# Design review: a minibinder against an SRPBCC family protein

The target was an SRPBCC family protein from the FCB group of bacteria.

Target sequence: MDEKHYNWNVSYSTKLPISSSELWSIISSPKNLENFHPFCNKNKIFKWPGLGSLDEIHYYNGHIYKRNFVKWINNVGYDLFIKQEKYNQSFVKWRIKQSGNYSILTISIFPYIFNTNSKWLNFFPFFFFVKPNLNNYLKNISKGLIYYIKENKKVTKNQFGNHSWFSN

Starting minibinder, 63 residues: MYRYIGLDLIQLLYDGDPDDREEIREASRQLLASDDPQDRRLVYFLAGLFANSSAREAIRKAQ

Backbone model:
Amino acid sequence: MDEKHYNWNVSYSTKLPISSSELWSIISSPKNLENFHPFCNKNKIFKWPGLGSLDEIHYYNGHIYKRNFVKWINNVGYDLFIKQEKYNQSFVKWRIKQSGNYSILTISIFPYIFNTNSKWLNFFPFFFFVKPNLNNYLKNISKGLIYYIKENKKVTKNQFGNHSWFSN
Amino acid sequence: MYRYIGLDLIQLLYDGDPDDREEIREASRQLLASDDPQDRRLVYFLAGLFANSSAREAIRKAQ
């Protein structure tokens, strides 16, 4: 991993009223994004489960991102690279932590930092545009997980609001 | 036809590939025509951040 491109991240944590093993069952299932991800139209599987898993998320706006899983720890989480065909890949971590009678899921996105030689050229677009948009994205996924777990129903398109980068 | 989002324009401008100039113009044009004012603000913000006349020209021609 070329760490010089992954210095900054956006993280969001969700408290869920289930055990870590139950949460792992949800996020380690094939096509799981179709259950709780409000911007996911289709979650296509190529290889699943475990280390080296490959899938796609087809967003409602027509964008398609491929996920390549490079770390897989049962009941704990996974690491993956996500990319569109024409762009450099970003890095993502999902981690589960048991906390009493509930679990906490943390999703961290490390966007590819475009120009490693100029912090100012990267700083302003990241903090004014990328970070707020990805924070809102993760917040919507968090609401989707809460809904899916508490209501035992799949999340529908844009259930918690639209997102101009990933939906329509 | 590829539909550009704000992240695409950011990546195209900062990766600096000279062969992407036409793609930069098209991405800017689509974002300026967007119903989302954040897309339009992004184009103007990036044009200002680039004090470079060549980068500003690419953004300006997209208008």
């Amino acid at each position: 991993m070329d760490e010089k491109h992954y210095n900054w991240n956006v993280s969001y944590s969700t408290k869920l009223p289930i055990s870590s093993s139950e949460l792992w069952s949800i996020i380690s299932s094939p096509k799981n994004l179709e259950n709780f991800h409000p911007f996911c139209n289709k979650n296509k599987i190529f290889k699943w489960p475990g280390l080296g898993s490959l899938d796609e998320i087809h967003y409602y706006n027509g964008h398609i991102y491929k996920r390549n899983f490079v770390k897989w720890i049962n009941n704990v989480g996974y690491d993956l690279f996500i990319k569109q065909e024409k762009y450099n890949q970003s890095f993502v971590k999902w981690r589960i932590k048991q906390s009493g009678n509930y679990s906490i899921l943390t999703i961290s996105i490390f966007p590819y930092i475009f120009n490693t030689n100029s912090k100012w050229l990267n700083f302003f677009p990241f903090f004014f545009f990328v970070k707020p948009n990805l924070n809102n994205y993760l917040k919507n996924i968090s609401k989707g997980l809460i809904y899916y777990i508490k209501e035992n129903k799949k999340v529908t398109k844009n259930q918690f609001g639209n997102h101009s980068w990933f939906s329509n | 036809m590829y539909r550009y989002i704000g992240l695409d324009l950011i990546q195209l401008l900062y990766d600096g590939d000279p062969d992407d100039r036409e793609e930069i113009r098209e991405a800017s044009r689509q974002l300026l025509a967007s119903d989302d004012p954040q897309d339009r603000r992004l184009v103007y913000f990036l044009a200002g951040l680039f004090a470079n006349s060549s980068a500003r020209e690419a953004i300006r021609k997209a208008q």

The target site had a largely hydrophobic helical portion, including Phe114, Leu121, Phe124, Pro125 and Phe129. The rest mixed polar and aromatic groups, among them His63 and Tyr65 on strands and Gln84, Tyr87, Trp165 and Phe166 in loops.

All structures and binding verdicts here were computed predictions, with no experimental measurement behind them. A script chose the substitutions, and each variant was built from and compared with the best design so far, called the incumbent.

## I5T

Binder Ile5 lay in the loop before helix 1, against target His63 and Trp165. For I5T, the predicted binding verdict was favorable, and the variant became the incumbent.

Thr5 stayed against target Trp165 but left His63. Elsewhere, binder Gln38 met target Phe129, and binder Tyr14 lost its packing with target Phe114. Threonine keeps isoleucine's branched shape in a smaller, more polar form, which may have suited this partly polar region.

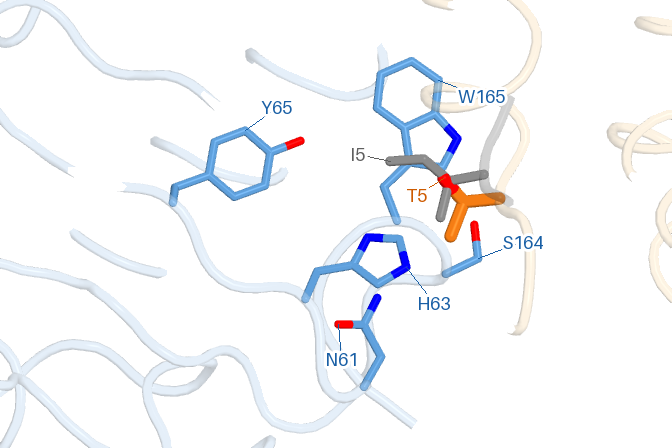
I5T, with the old side chain in gray, the new one in orange, and target residues including His63 and Trp165 in blue. Dashes in these pictures mark polar contacts in a single prediction; the text counts only contacts that most of the models share.

## T5L and D8L

Binder Thr5 rested on target Trp165, and Asp8, in helix 1, hydrogen-bonded to target His63. When both became leucine, predicted binding declined sharply, and the incumbent was kept.

The variant could not be placed reliably on the target. Leucine cannot replace the aspartate's hydrogen bond, a plausible cost, although the change in the loop could also have contributed.

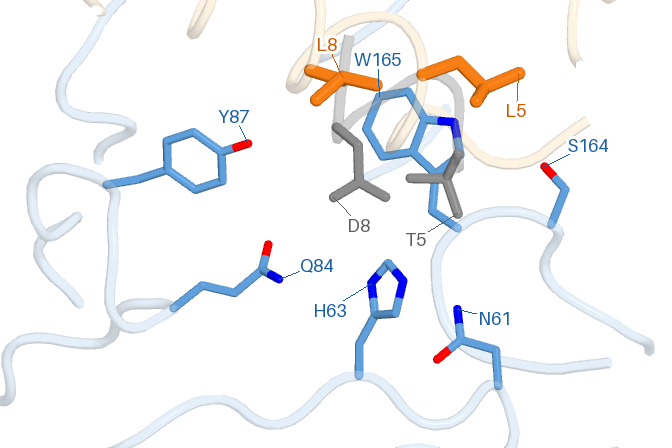
T5L and D8L, overlaid on the earlier design's pose, with target His63, Gln84, Tyr87 and Trp165.

## L7E and E23L

Binder Leu7, in helix 1, contacted target Trp165 and Phe166, while Glu23, in helix 2, formed a salt bridge with target Lys86. The complex carrying L7E and E23L was predicted to bind far less tightly than the incumbent, and both were dropped.

No dependable binding arrangement emerged. The pair put a charge beside aromatic rings and removed one that had complemented a lysine, and either could have caused the decline.

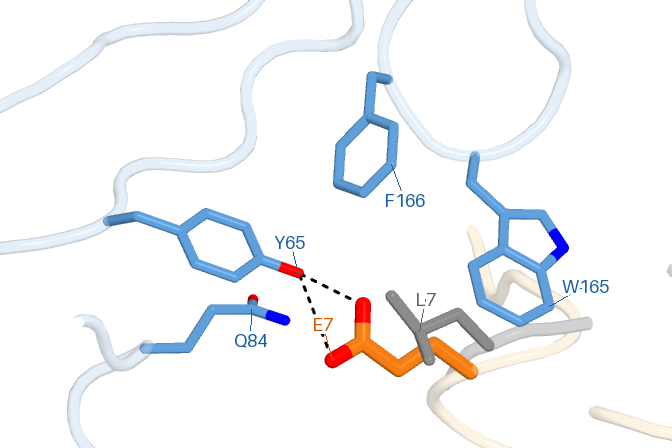
L7E beside target Tyr65, Gln84, Trp165 and Phe166.

## D8F and F45V

Binder Asp8 hydrogen-bonded to target His63, and Phe45, in helix 3, lay across target Phe124, Pro125 and Phe129. For D8F with F45V, the computed binding verdict was strongly unfavorable, so the incumbent stood.

The binder's position became too uncertain to assign contacts. Valine probably could not span the surface the ring had covered, while phenylalanine at position 8 brought bulk without hydrogen bonding. The effects could not be separated.

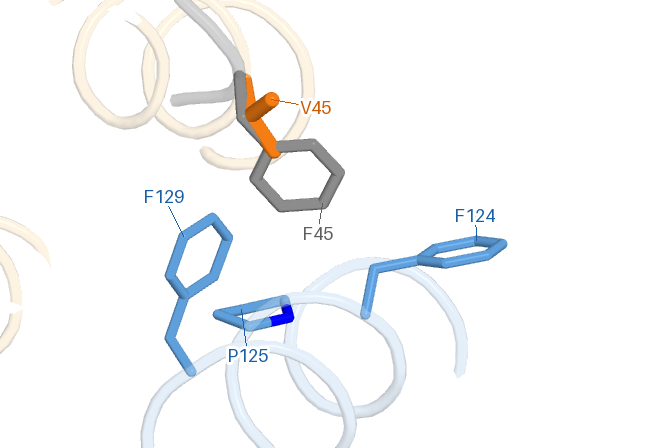
F45V, overlaid on the earlier design's pose, with target Phe124, Pro125 and Phe129.

## E23D and L49W

Binder Glu23 paired with target Lys86, and Leu49, in helix 3, touched target Leu121 and Pro125. When E23D and L49W were introduced, predicted binding improved, and both were carried forward.

Asp23 preserved the salt bridge. Trp49 retained the leucine's partners, reached target Phe124 and hydrogen-bonded to the backbone of target Leu121. Binder Ile10 also gained target Val130, while binder Asp15 lost target Tyr87 and Asn88. The indole's broad face and NH donor offered a likely explanation, but L49W was not tested alone.

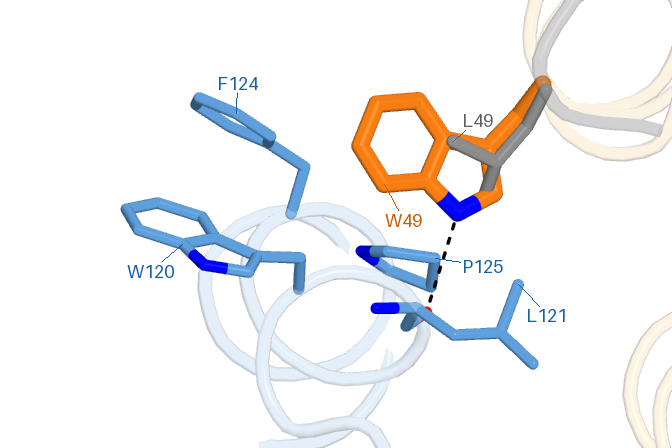
L49W with target Trp120, Leu121, Phe124 and Pro125.

## Y2F and L7M

Binder Tyr2, in the opening loop, lay against target His63 and hydrogen-bonded to it and to Gln84. Binder Leu7 touched target Trp165 and Phe166. The variant with Y2F and L7M was modelled as binding less tightly than the incumbent and was set aside.

Phe2 still touched target His63 but made no hydrogen bonds, and Met7 kept only target Trp165. Binder Asp8 gained a hydrogen bond to target Gln84, which apparently did not offset the missing hydroxyl, the reduced packing, or both.

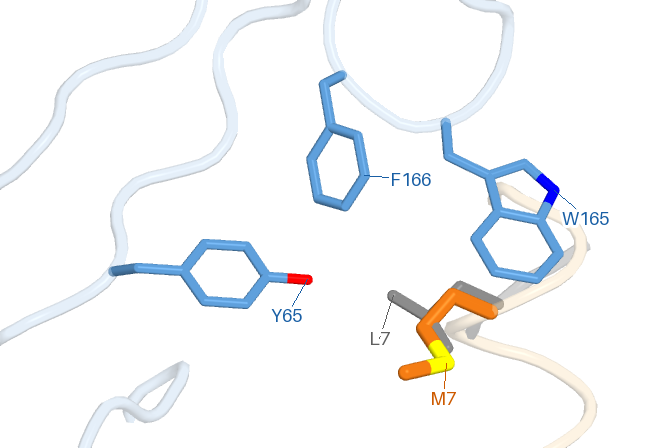
L7M near target Tyr65, Trp165 and Phe166.

## D8I and D20S

In this incumbent, binder Asp8 only grazed target His63, Gln84 and Tyr87, while Asp20, in helix 2, formed a salt bridge with target Lys86. The predicted binding verdict on D8I with D20S was strongly unfavorable, and neither was retained.

The prediction did not settle on a complex. Isoleucine may have fitted poorly among the polar groups around position 8, and serine could not preserve the charge pairing at position 20.

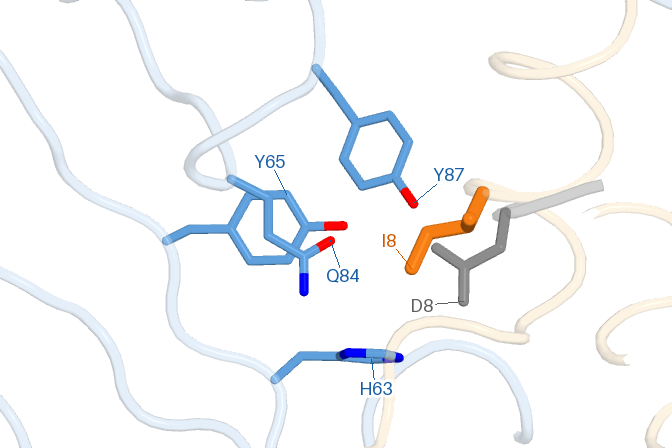
D8I among target His63, Tyr65, Gln84 and Tyr87.

## Y14N and L42I

Binder Tyr14, in helix 1, nestled among target Ile113, Phe114, Thr116, Leu121, Asn122 and Pro125 and hydrogen-bonded to the Leu121 backbone. Binder Leu42, in helix 3, touched target Phe129. When Y14N and L42I were introduced, computed binding declined, and the incumbent remained.

Asn14 reached only target Phe114, and binder Phe50 lost target Leu121. Since Ile42 still met target Phe129, losing the tyrosine seemed the likelier cause, though the pairing left that unproven.

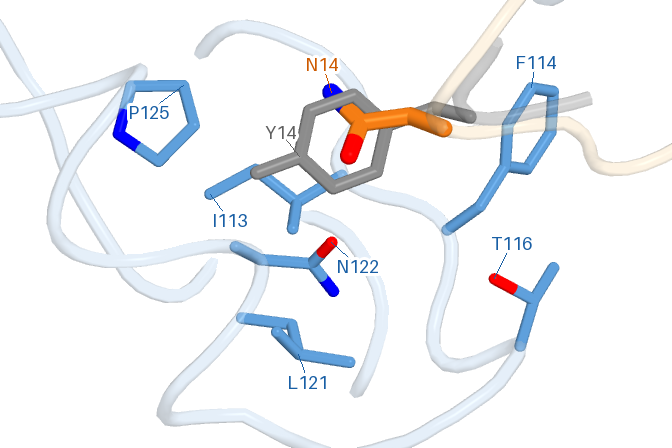
Y14N with target Ile113, Phe114, Thr116, Leu121, Asn122 and Pro125.

## D8L and F45D

Binder Asp8 sat at the fringe of target His63, Gln84 and Tyr87, and binder Phe45 covered target Phe124, Pro125, Phe128 and Phe129. The complex with D8L and F45D was expected to bind much less tightly than the incumbent, and the pair was discarded.

There was no trustworthy interface to inspect. Burying a carboxylate among phenylalanines is generally costly, but the nonpolar residue at position 8 was also a candidate cause.

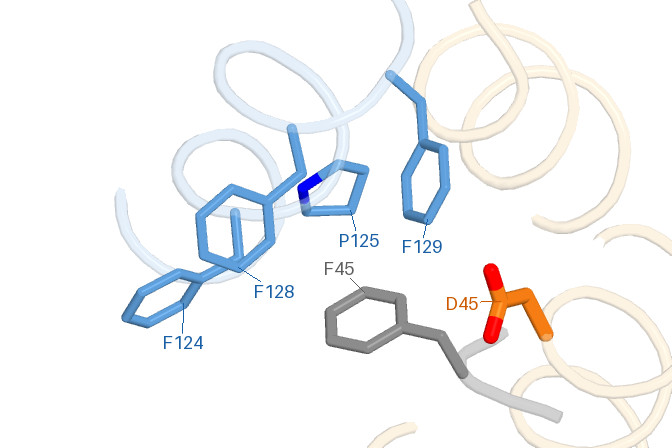
F45D, overlaid on the earlier design's pose, with target Phe124, Pro125, Phe128 and Phe129.

## W49Y

Binder Trp49 contacted target Leu121, Phe124 and Pro125 and hydrogen-bonded to the Leu121 backbone. For W49Y alone, the modelled binding verdict was unfavorable, and tryptophan stayed.

Tyr49 kept the same partners, including the hydrogen bond, so the contacts did not explain the decline.

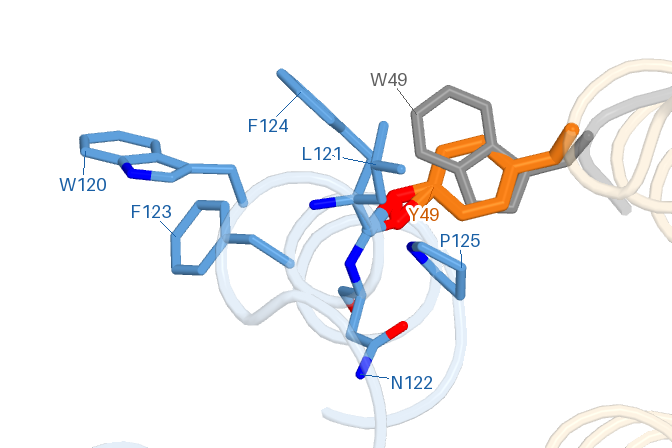
W49Y beside the target stretch from Trp120 to Pro125.

## Y14M

Binder Tyr14 touched target Ile113, Phe114, Thr116, Leu121, Asn122 and Pro125, with a hydrogen bond to the Leu121 backbone. When Y14M was introduced, predicted binding declined, and the substitution was not kept.

Met14 touched only target Asn122 and Pro125, although binder Asp8 gained a hydrogen bond to target Gln84. This single substitution suggested that a flexible hydrophobic chain could not stand in for tyrosine's ring and hydroxyl.

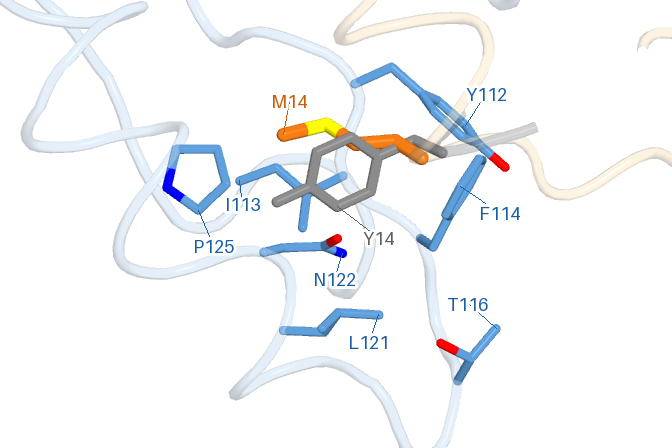
Y14M with target residues including Phe114, Leu121, Asn122 and Pro125.

## D8N and A51G

Binder Asp8 made only glancing contact with target His63, Gln84 and Tyr87, and binder Ala51, in the loop after helix 3, had no consistent partner. The variant with D8N and A51G was predicted to bind more tightly than the incumbent and replaced it.

Asn8 hydrogen-bonded to target Gln84 and lay against Tyr87, while binder Gly51 still had no steady contact. Binder Tyr2 lost its hydrogen bond to target His63, and binder Asp20 its salt bridge to target Lys86. A neutral amide may have suited this spot better than a carboxylate, though an effect of glycine on the backbone could not be excluded.

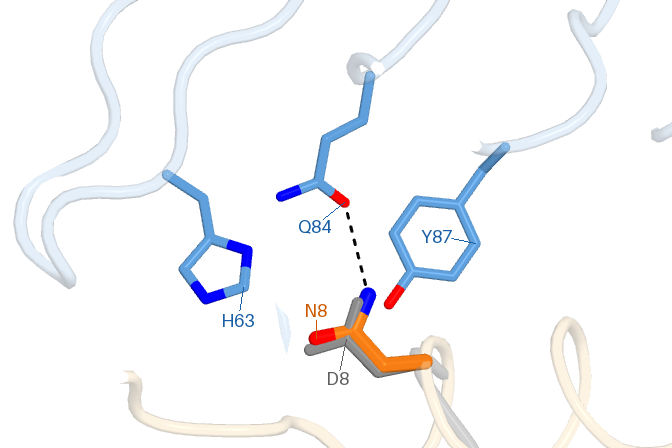
D8N with target His63, Gln84 and Tyr87.

## Y14L and L46Y

Binder Tyr14 now touched target Phe114, Leu121 and Pro125 and retained its backbone hydrogen bond. Binder Leu46, in helix 3, also met target Pro125. For Y14L with L46Y, the predicted binding verdict was unfavorable, leaving the incumbent in place.

Leu14 merely brushed target Phe114 and Asn122, while Tyr46 stayed on target Pro125. Binder Trp49 lost its hydrogen bond and its contact with that proline, which binder Phe50 picked up. Binder Asp36 gained a hydrogen bond to target Ser164. The decline fitted the earlier replacements of Tyr14, but the larger Tyr46 might also have disturbed its neighbors.

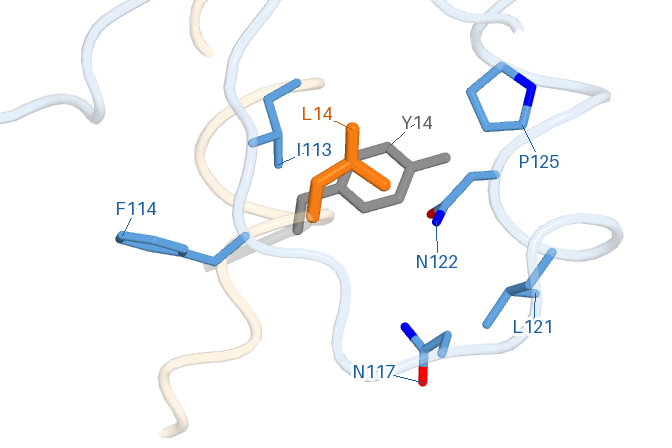
Y14L near target residues including Phe114, Leu121, Asn122 and Pro125.

## R3D and F50A

Binder Arg3, in the opening loop, hydrogen-bonded through its backbone to target His63, and Phe50, in helix 3, leaned on target Leu121. When R3D and F50A were introduced, modelled binding declined, and both were dropped.

Asp3 preserved the backbone bond, but Ala50 had no stable contact. Binder Phe45 also lost target Phe128, and binder Leu46 lost target Pro125. Thinner packing along helix 3 was a plausible cause, with the charge reversal a possible contributor.

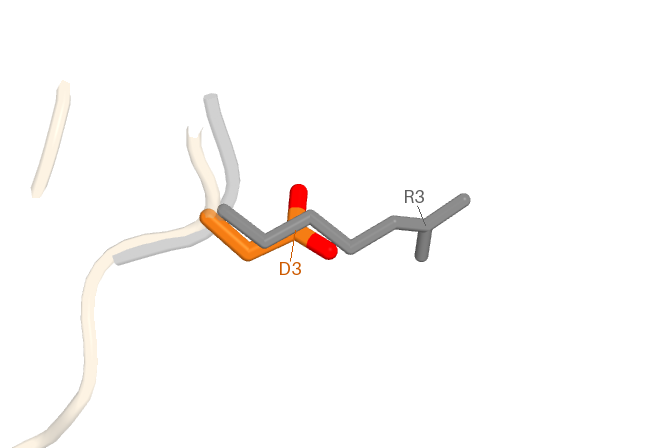
R3D, with no target residue near enough to be drawn.

## W49Y

Binder Trp49 still lay against target Leu121, Phe124 and Pro125 and bonded to the Leu121 backbone, now in a design containing Asn8 and Gly51. Here the W49Y complex was predicted to bind about as tightly as the incumbent, which was retained.

Tyr49 kept the packing and hydrogen-bonded to the backbones of target Trp120 and Leu121. The added bond may have compensated for the smaller ring. Given the earlier decline, tyrosine's suitability appeared to depend on the rest of the binder.

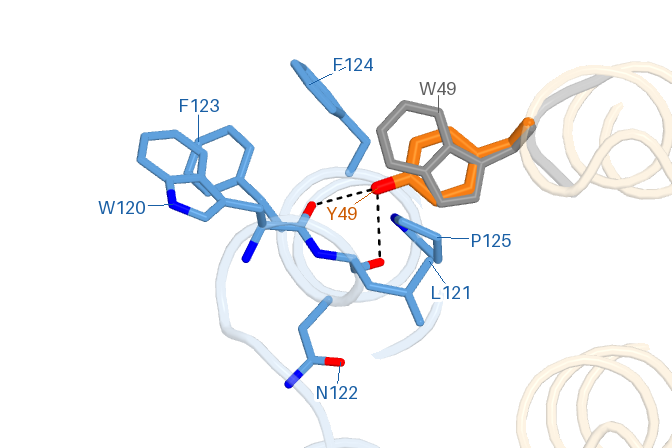
W49Y with target residues including Trp120, Leu121, Phe124 and Pro125.

## Y2H and T5V

Binder Tyr2 hydrogen-bonded to target Gln84, and binder Thr5 touched target Trp165. The computed binding verdict on Y2H with T5V was strongly unfavorable, and the incumbent stood.

No reliable placement was found. Histidine has a shorter reach than tyrosine, and valine exchanges threonine's hydroxyl for a methyl group, so either might have unsettled the opening loop.

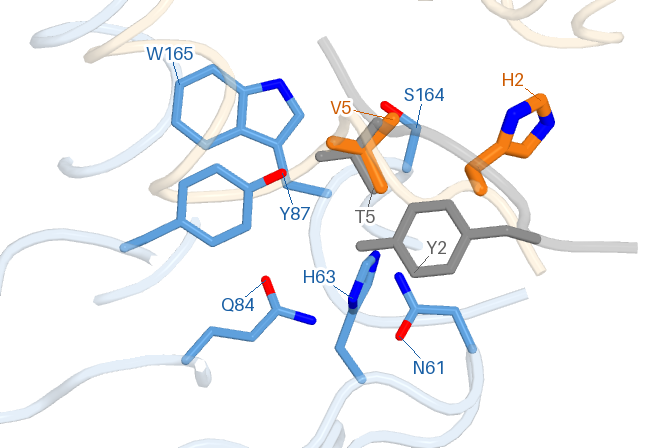
Y2H and T5V with target residues including His63, Gln84 and Trp165.

## N8V

Binder Asn8 hydrogen-bonded to target Gln84 and rested against Tyr87. When N8V alone was introduced, predicted binding declined steeply, and asparagine was kept.

The model gave no credible bound geometry. Valine cannot make the amide's hydrogen bond, and its branching is poorly suited to helices. This isolated change supported the inference that position 8 needed a polar side chain, consistent with the paired variants carrying leucine, isoleucine or phenylalanine there.

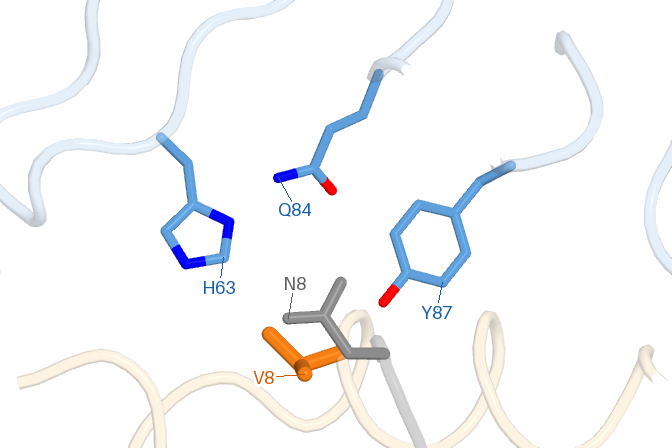
N8V, overlaid on the earlier design's pose, with target His63, Gln84 and Tyr87.

## T5I and Y14K

Binder Thr5 contacted target Trp165, while binder Tyr14 met target Phe114, Leu121 and Pro125 and bonded to the Leu121 backbone. The variant with T5I and Y14K was expected to bind far less tightly than the incumbent and was discarded.

Its position on the target was unresolved. Ile5 had been compatible with an interface in the starting design, so suspicion fell mainly on lysine's charge in hydrophobic surroundings, although its effect was not isolated.

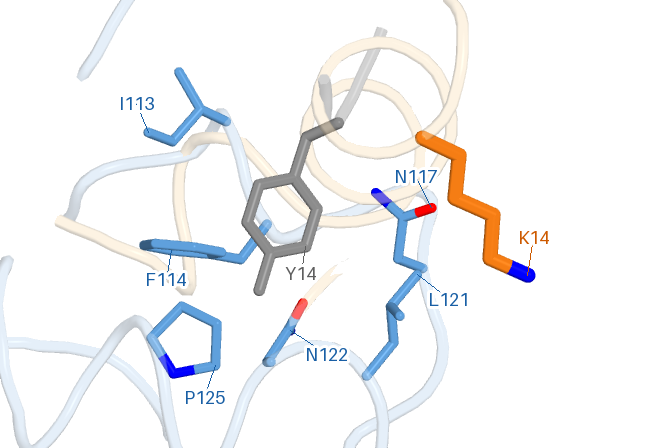
Y14K, overlaid on the earlier design's pose, with target residues including Phe114, Leu121 and Pro125.

## G6A and Q11F

In binder helix 1, Gly6 skimmed target Trp165, and Gln11 lay against target Tyr87 and Ile113. For G6A with Q11F, the predicted binding verdict was strongly unfavorable, and neither was adopted.

The complex was too uncertain to reveal new contacts. Both substitutions added bulk and may have crowded the interface, or glycine may have allowed a backbone shape that alanine disfavored.

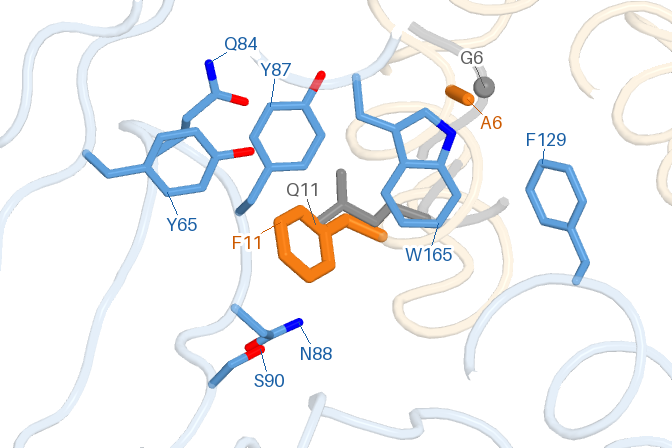
G6A and Q11F with target residues including Gln84, Tyr87, Phe129 and Trp165.

## The final design

The best design overall was the incumbent established by D8N and A51G, which also carried I5T, E23D and L49W. Its interface was modelled with confidence, and its predicted binding was far better than that of the starting design.

Final sequence: MYRYTGLNLIQLLYDGDPDDREDIREASRQLLASDDPQDRRLVYFLAGWFGNSSAREAIRKAQ

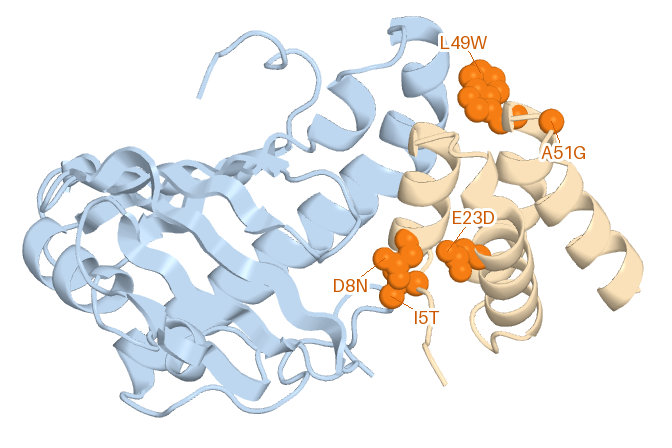
The whole final complex, with the target in pale blue, the binder in pale orange, and side chains that differ from the start as orange spheres.

## What the target wants from a binder

On the target's helical surface, the predictions favored large aromatic side chains, especially those also able to hydrogen-bond to the backbone of target Leu121. Binder Tyr14 did both, and every variant replacing it fared worse. At binder position 49, tryptophan was the safer choice, with tyrosine comparable in only one background. Binder Phe45, supported by Leu42, Leu46 and Phe50, completed the hydrophobic face.

Around target His63, Gln84 and Tyr87, the predictions favored polar partners: a small hydrogen-bonding residue at binder position 8, asparagine in the best design, alongside Tyr2, Gln11 and the backbone of residue 3. Beside target Trp165, they preferred threonine to isoleucine at binder position 5, with Leu7 and Ile10 supplying hydrophobic contact.

The clearest things to avoid were a nonpolar residue at binder position 8 and the loss of Tyr14. Paired substitutions gave less certain warnings against charge at positions 7, 14 and 45, smaller side chains at 45 and 50, and added bulk at 6 and 11.